The starting design is a 76-residue helical minibinder that sits against strands and loops of its target, a type II toxin-antitoxin system RelE/ParE family toxin from Actinomycetes. All structures and binding outcomes here are computed predictions, not measurements.

Target sequence: MAEKLGRGDEVRRPTGWVVRLIDRQAAKGWETLLTHAPGNLDRAWVAITADPRCRDSLARQHPLRLDLGHVDIDGVAMEQWQYEVTGGGRIWYAIDDARRTVWITQAGTAHPRQTDKRRR

Starting binder: MERLSPEDRARFARLLLGDPYEFQALLWRAMDEHGPEGREFDARLAAVPEEEYVEAFYRGLEENPRLREFFREAVR

Predicted complex (target, then binder):
């Protein structure tokens, strides 16, 4: 069913990519980056939603490699990428093509750690 | 340019095939502690196909003695 826009509806970015947080830890990391580097975080959001697989600046935006190159979300293996927000602040995100959604799996300046994997 | 010894390659292979979060943390430290050299190393690794990644890592260390020593110390 196609939903028509009406009064009060949110107008989303035309790219179609939506950014969502995978869990509370990713949300905390996002909030930390928002507090300390809001301008850089805005640029990251714009870049990721414009093209989550952009390779124009591999120093800043690139796929994770080896075992980190994919992550299982809701039983689906998704490509996982990294975006460097600041010198020391980074985002990991999974690309959900079916929903045109980017899932933030980790964010912040913290040392990377294994996330809580949801098998279901 | 100094090639990696078989012992060094074996130690680095264990790092690359071990805990992926440990390896990623070392990459982050390399970028943070070695500035442009670390960033250039990371960018070059990001540019290669997956099947070339491990050899690109070895080649990068052969070309950069400071990064080679950093990773050698990290796997001692």
């Amino acid at each position: 069913m196609a939903e028509k826009l009406g009064r009060g509806d949110e107008v989303r970015r035309p790219t179609g990519w939506v950014v969502r947080l995978i869990d509370r830890q990713a949300a905390k990391g996002w909030e930390t980056l928002l507090t300390h580097a809001p301008g850089n975080l805005d640029r990251a959001w714009v870049a990721i939603t414009a093209d989550p697989r952009c390779r124009d600046s591999l120093a800043r935006q690139h796929p994770l490699r080896l075992d980190l190159g994919h992550v299982d979300i809701d039983g689906v293996a998704m490509e996982q990428w990294q975006y460097e927000v600041t010198g020391g602040g980074r985002i990991w995100y999974a690309i959900d093509d079916a929903r045109r959604t980017v899932w933030i799996t980790q964010a912040g300046t913290a040392h990377p750690r294994q996330t809580d994997k949801r098998r279901r | 340019m100094e090639r990696l010894s078989p012992e060094d390659r074996a130690r680095f292979a264990r790092l690359l095939l071990g805990d992926p979060y440990e390896f990623q943390a070392l990459l982050w430290r390399a970028m943070d502690e070695h500035g442009p050299e670390g960033r250039e190393f990371d960018a070059r690794l990001a540019a290669v196909p997956e099947e070339e990644y491990v050899e690109a890592f070895y080649r990068g260390l052969e070309e950069n003695p400071r990064l080679r020593e950093f990773f050698r110390e990290a796997v001692r």

Binder helix 2 lays Y21, Q24, A25 and W28 across a surface that includes target L68, W92, H111 and P112. Nearby, backbone groups at the end of helix 3 and in the following loop hydrogen-bond to target R65, which also pairs with E50 of helix 4. Each trial mutates the template, meaning the best design so far.

## Trial 1: V48T/Y53L

Engineered into the template, V48T/Y53L greatly loosens predicted binding. Binder V48 hydrogen-bonds to target R65 through its backbone, while Y53 rests against target R65 and L66. The variant cannot be placed reliably, and although losing the aromatic ring is a plausible cause, either mutation could be responsible.

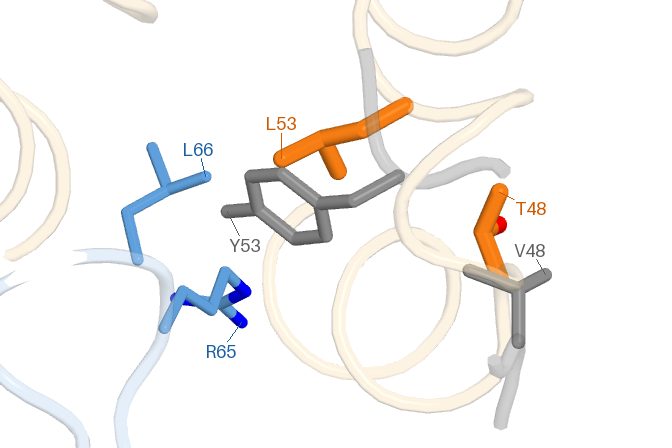
V48T/Y53L beside target R65 and L66, with old side chains in gray, new ones in orange and target residues in blue. These views use one predicted model apiece and draw its polar contacts as dashes; the description keeps to bonds found in a majority of the models.

## Trial 2: Y21R/A46Y

I'd call Y21R/A46Y a loser for predicted binding. Binder Y21 contacts target L68, W92 and P112 through Q114, and the small A46 fits against target H62. Arginine may suit the first site poorly, or tyrosine may crowd the second, but there is no dependable model of the variant complex to consult.

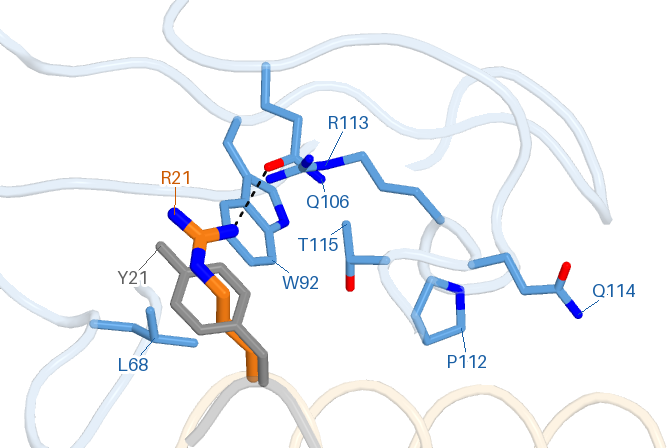
Y21R among target L68, W92, Q106 and P112 through T115.

## Trial 3: A25Y

After A25Y, the predicted affinity for the target is higher. The tyrosine meets target H111 and P112, as the alanine does, but presumably offers their rings a broader surface. Binder Q24 gives up its own contact with P112. This variant becomes the template.

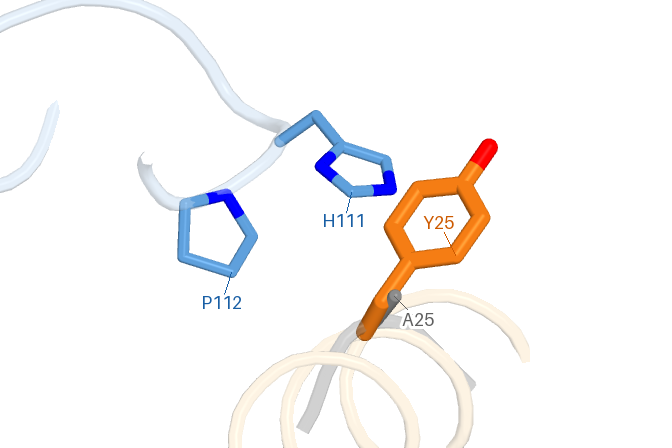
A25Y beside target H111 and P112.

## Trial 4: D19E/W28L

The D19E/W28L variant's computed affinity is seemingly far below the template's. Binder D19 only grazes target Q114, whereas W28 lies against target Q82, R90, W92 and A110 through P112. I suspect the loss of the large indole, though the mutations come together and the variant finds no convincing placement.

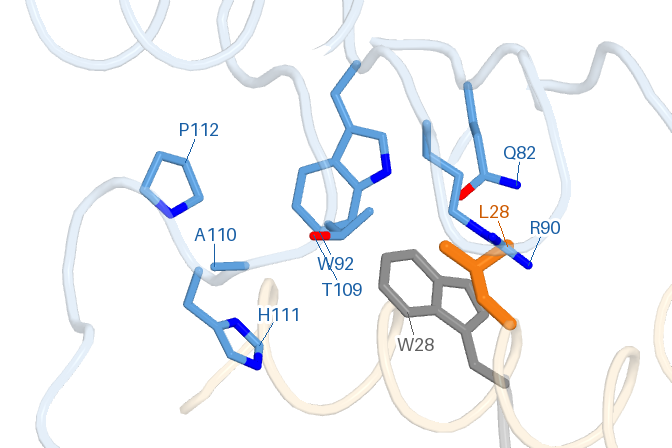
W28L with target Q82, R90, W92 and T109 through P112.

## Trial 5: Y21L/Y25R

Relative to the template, Y21L/Y25R is predicted to disfavor complex formation. Binder L21 keeps target W92, P112 and R113 and adds Q114, but no longer reaches L68. Binder R25 keeps target P112 and loses H111. Each replacement drops a partner of the original tyrosine, and either loss could matter.

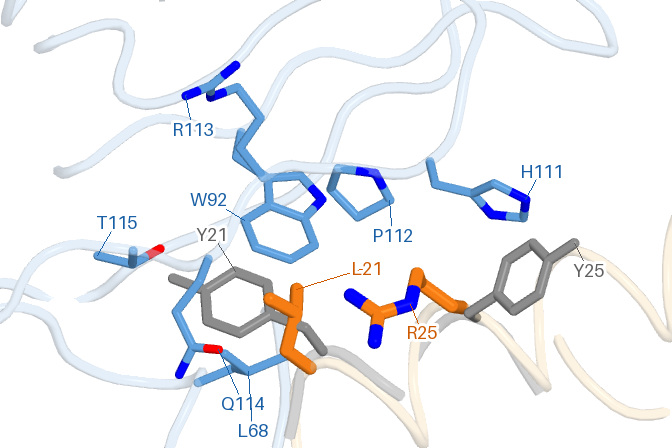
Y21L/Y25R with target L68, W92 and H111 through T115.

## Trial 6: L16A

Built into the template, L16A sharply weakens modelled binding. Binder L16, in helix 1, only brushes target L66, so direct contacts do not explain why the variant has no reliable placement. The leucine may support the binder's own fold in a way alanine cannot.

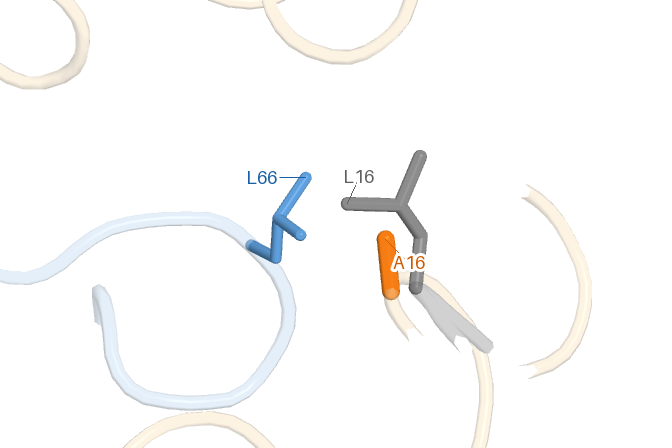
L16A near target L66.

## Trial 7: L45Y

I'd call L45Y a heavy loser for predicted binding. Binder L45 hydrogen-bonds to target R65 through its backbone, which tyrosine could also do in principle. Yet the modelled complex becomes uncertain, perhaps because the bulkier ring disturbs the end of helix 3.

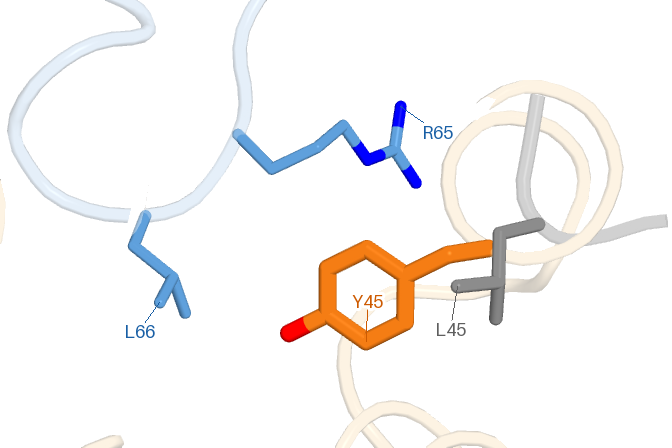
L45Y near target R65 and L66.

## Trial 8: Q24M/A46W

After Q24M/A46W, the expected affinity is much lower. Binder Q24 lies on target L68 and W92, while A46 nestles against target L58 and H62 and makes backbone hydrogen bonds to R55 and R65. Tryptophan may be too large there, or methionine may lack a useful polar group. With no trustworthy placement, both remain guesses.

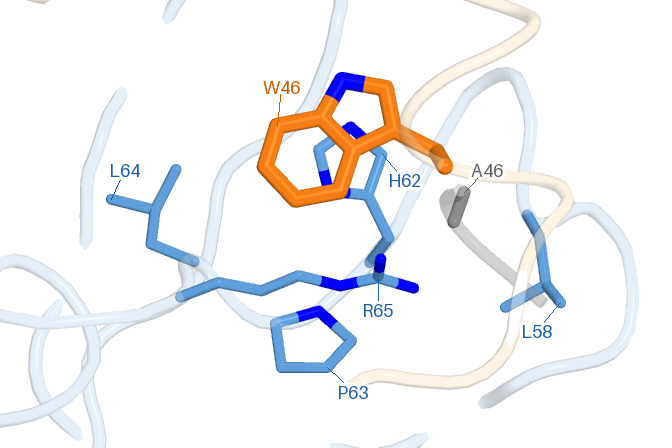
A46W beside target L58 and H62 through R65.

## Trial 9: W28R/Y53F

Seemingly, W28R/Y53F has far lower predicted affinity than the template. No clear binding mode emerges. Binder W28 lies against target R90, so an arginine there could add repulsion while sacrificing aromatic packing. Y53F removes only a hydroxyl from the ring on target R65 and L66, but I cannot rule it out.

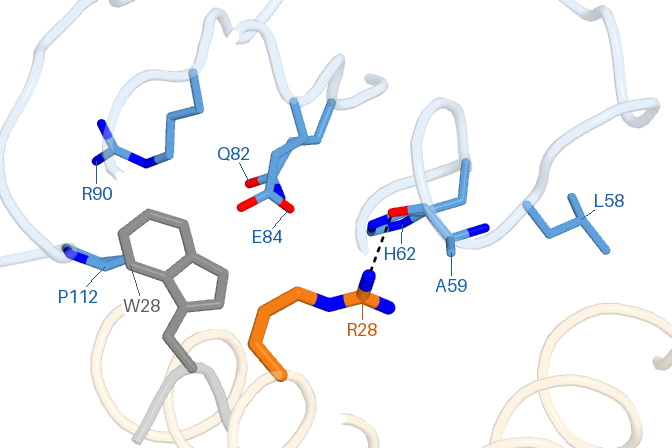
W28R with target L58, A59, H62, Q82, E84, R90 and P112.

## Trial 10: D42Q/E50D

Relative to the template, D42Q/E50D seems to favor complex formation in the model. Binder D42 has no consistent partner, whereas the longer, neutral Q42 touches and hydrogen-bonds to target H62. The shorter D50 keeps the salt bridge to target R65 but loses its packing there and the hydrogen bond to the L66 backbone.

Binder R39 and A43 gain contacts with target A59 and L58, respectively, and a backbone hydrogen bond to R65 passes from binder A46 to P49. Neither mutation can be credited alone, and both carry forward.

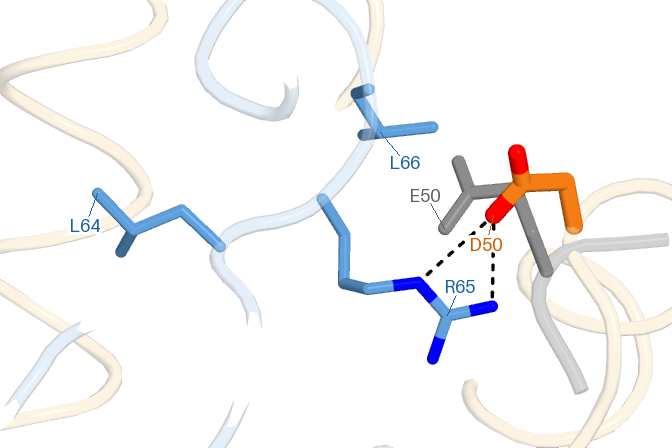
E50D beside target L64, R65 and L66.

## Trial 11: L16I/D32E

Engineered into the template, L16I/D32E tightens predicted binding. Binder I16 still only skims target L66. Binder D32 pairs with target R90 but sits near the acidic E84, while E32 leaves both and lightly meets target G88. Relief of repulsion may help, as may altered packing inside the binder. Elsewhere, binder D50 gains contact with target L66, F23 loses it, and P20 leaves target D67. Both mutations join the template.

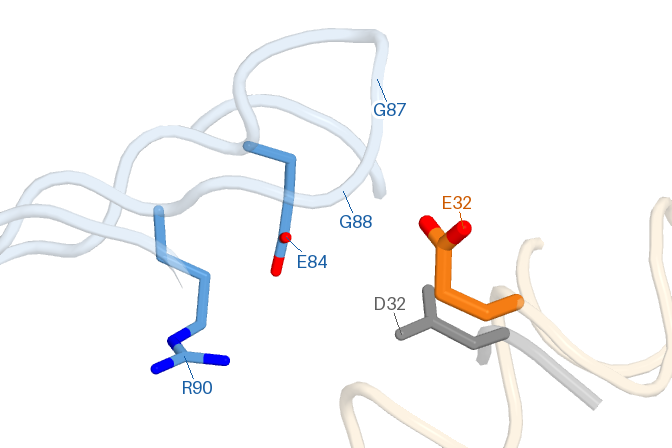
D32E with target E84, G87, G88 and R90.

## Trial 12: Q24D

I'd call Q24D a loser by a wide margin for predicted binding. Binder Q24 spans target L64, L68 and W92, but aspartate retains only W92. Binder Y21 also loses target R113, W28 loses target R90, and P49 loses its hydrogen bond to target R65. A short, charged side chain probably suits this largely nonpolar patch poorly.

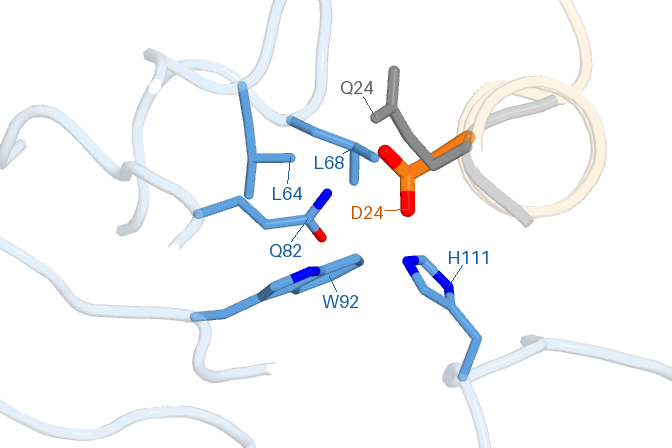
Q24D among target L64, L68, Q82, W92 and H111.

## Trial 13: D50A

After D50A, the computed affinity is lower. Alanine gives up the salt bridge to target R65 and the packing on L66. Binder P20 regains target D67, and the backbone bond to R65 shifts from binder P49 back to A46, apparently without making up for the missing carboxylate.

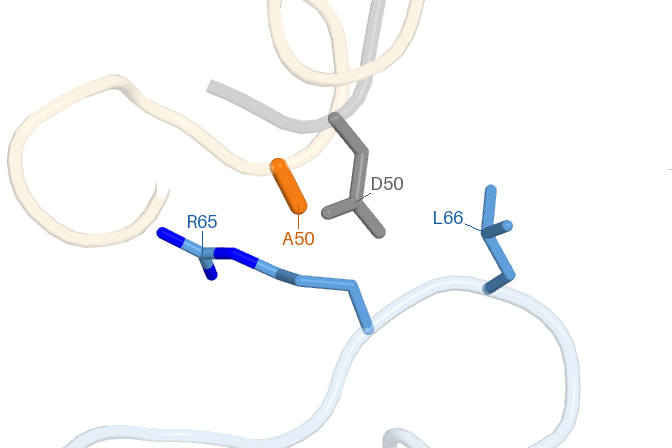
D50A beside target R65 and L66.

## Trial 14: E22R/Q24D

The E22R/Q24D variant's modelled affinity appears far lower than the template's. Binder E22 touches and hydrogen-bonds to target H111, while R22 finds no lasting partner. Binder D24 keeps target L68 and W92 and even pairs with R90, but loses L64, and binder Y21 slips off target P112 and Q114. The new salt bridge evidently does not compensate.

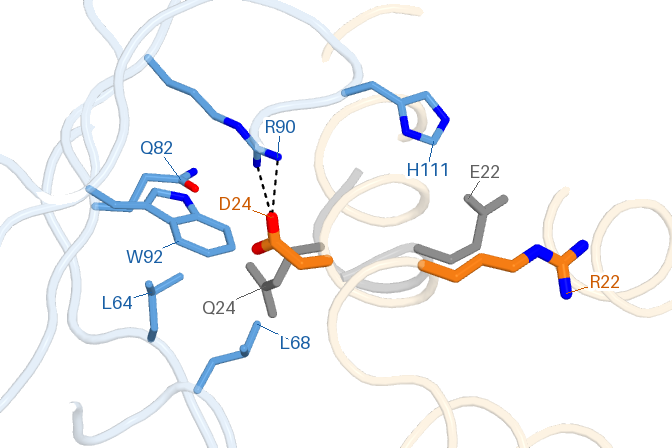
E22R/Q24D with target L64, L68, Q82, R90, W92 and H111.

## Trial 15: Q24D/M31K

Against the template, Q24D/M31K is predicted to strongly disfavor complex formation. Binder M31 rests on target E84, and lysine turns this into a salt bridge while hydrogen-bonding to the target A59 backbone. However, D24 makes only glancing contacts, binder E22 and Q42 lose their hydrogen bonds, and W28 leaves target R90. Since Q24D is costly alone, it is the likely cause.

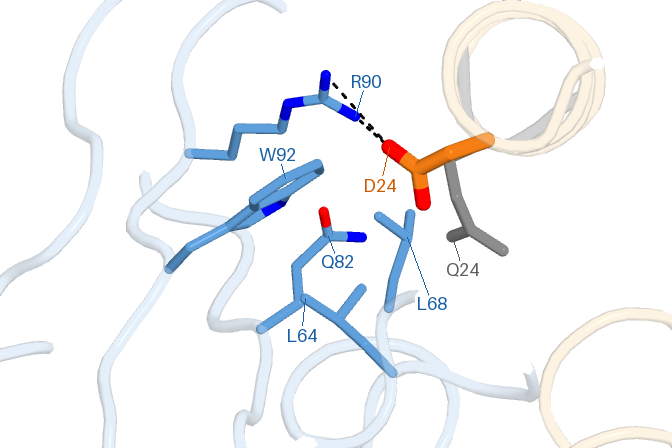
Q24D among target L64, L68, Q82, R90 and W92.

## Trial 16: Y21R

Introduced alone, Y21R greatly loosens predicted binding. Arginine keeps target W92 and hydrogen-bonds to Q106, but abandons L68 and P112 through Q114. Binder E22 loses its hydrogen bond to target H111, while binder R39 pairs with target E84. The new polar contacts seem a poor exchange for the tyrosine's broad packing.

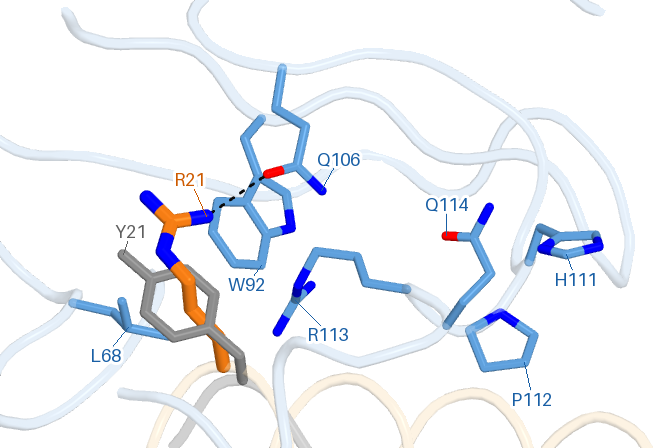
Y21R with target L68, W92, Q106 and H111 through Q114.

## The resulting design

The best design comes from trial 11 and carries L16I/A25Y/D32E/D42Q/E50D. It is predicted to bind far better than the start, with a confidently modelled interface.

Final binder: MERLSPEDRARFARLILGDPYEFQYLLWRAMEEHGPEGREFQARLAAVPDEEYVEAFYRGLEENPRLREFFREAVR

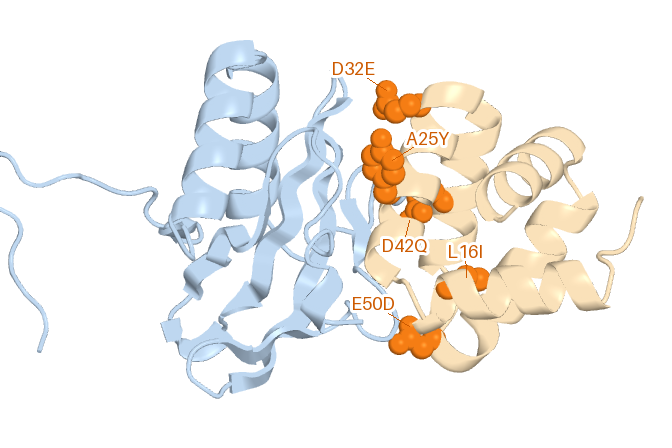
The final complex, with the target in pale blue, the binder in pale orange and side chains that differ from the start as orange spheres.

The predictions favor aromatic side chains along binder helix 2: tyrosine at 21 against target L68, W92 and the P112 loop, tyrosine at 25 on target H111 and P112, and probably tryptophan at 28, which is only changed in pairs. At binder position 24 they favor glutamine, with aspartate faring badly every time.

Around target R65, they favor an acid at binder position 50, alongside backbone hydrogen bonds from the preceding turn. Paired mutations give more tentative support to binder Q42, E32, Y53 and a small residue at 46. Position 16 appears to need a bulky aliphatic side chain, and 45 prefers leucine to tyrosine. Above all, the predictions argue against trading the packing at 21 and 24 for charge, even when a new salt bridge appears.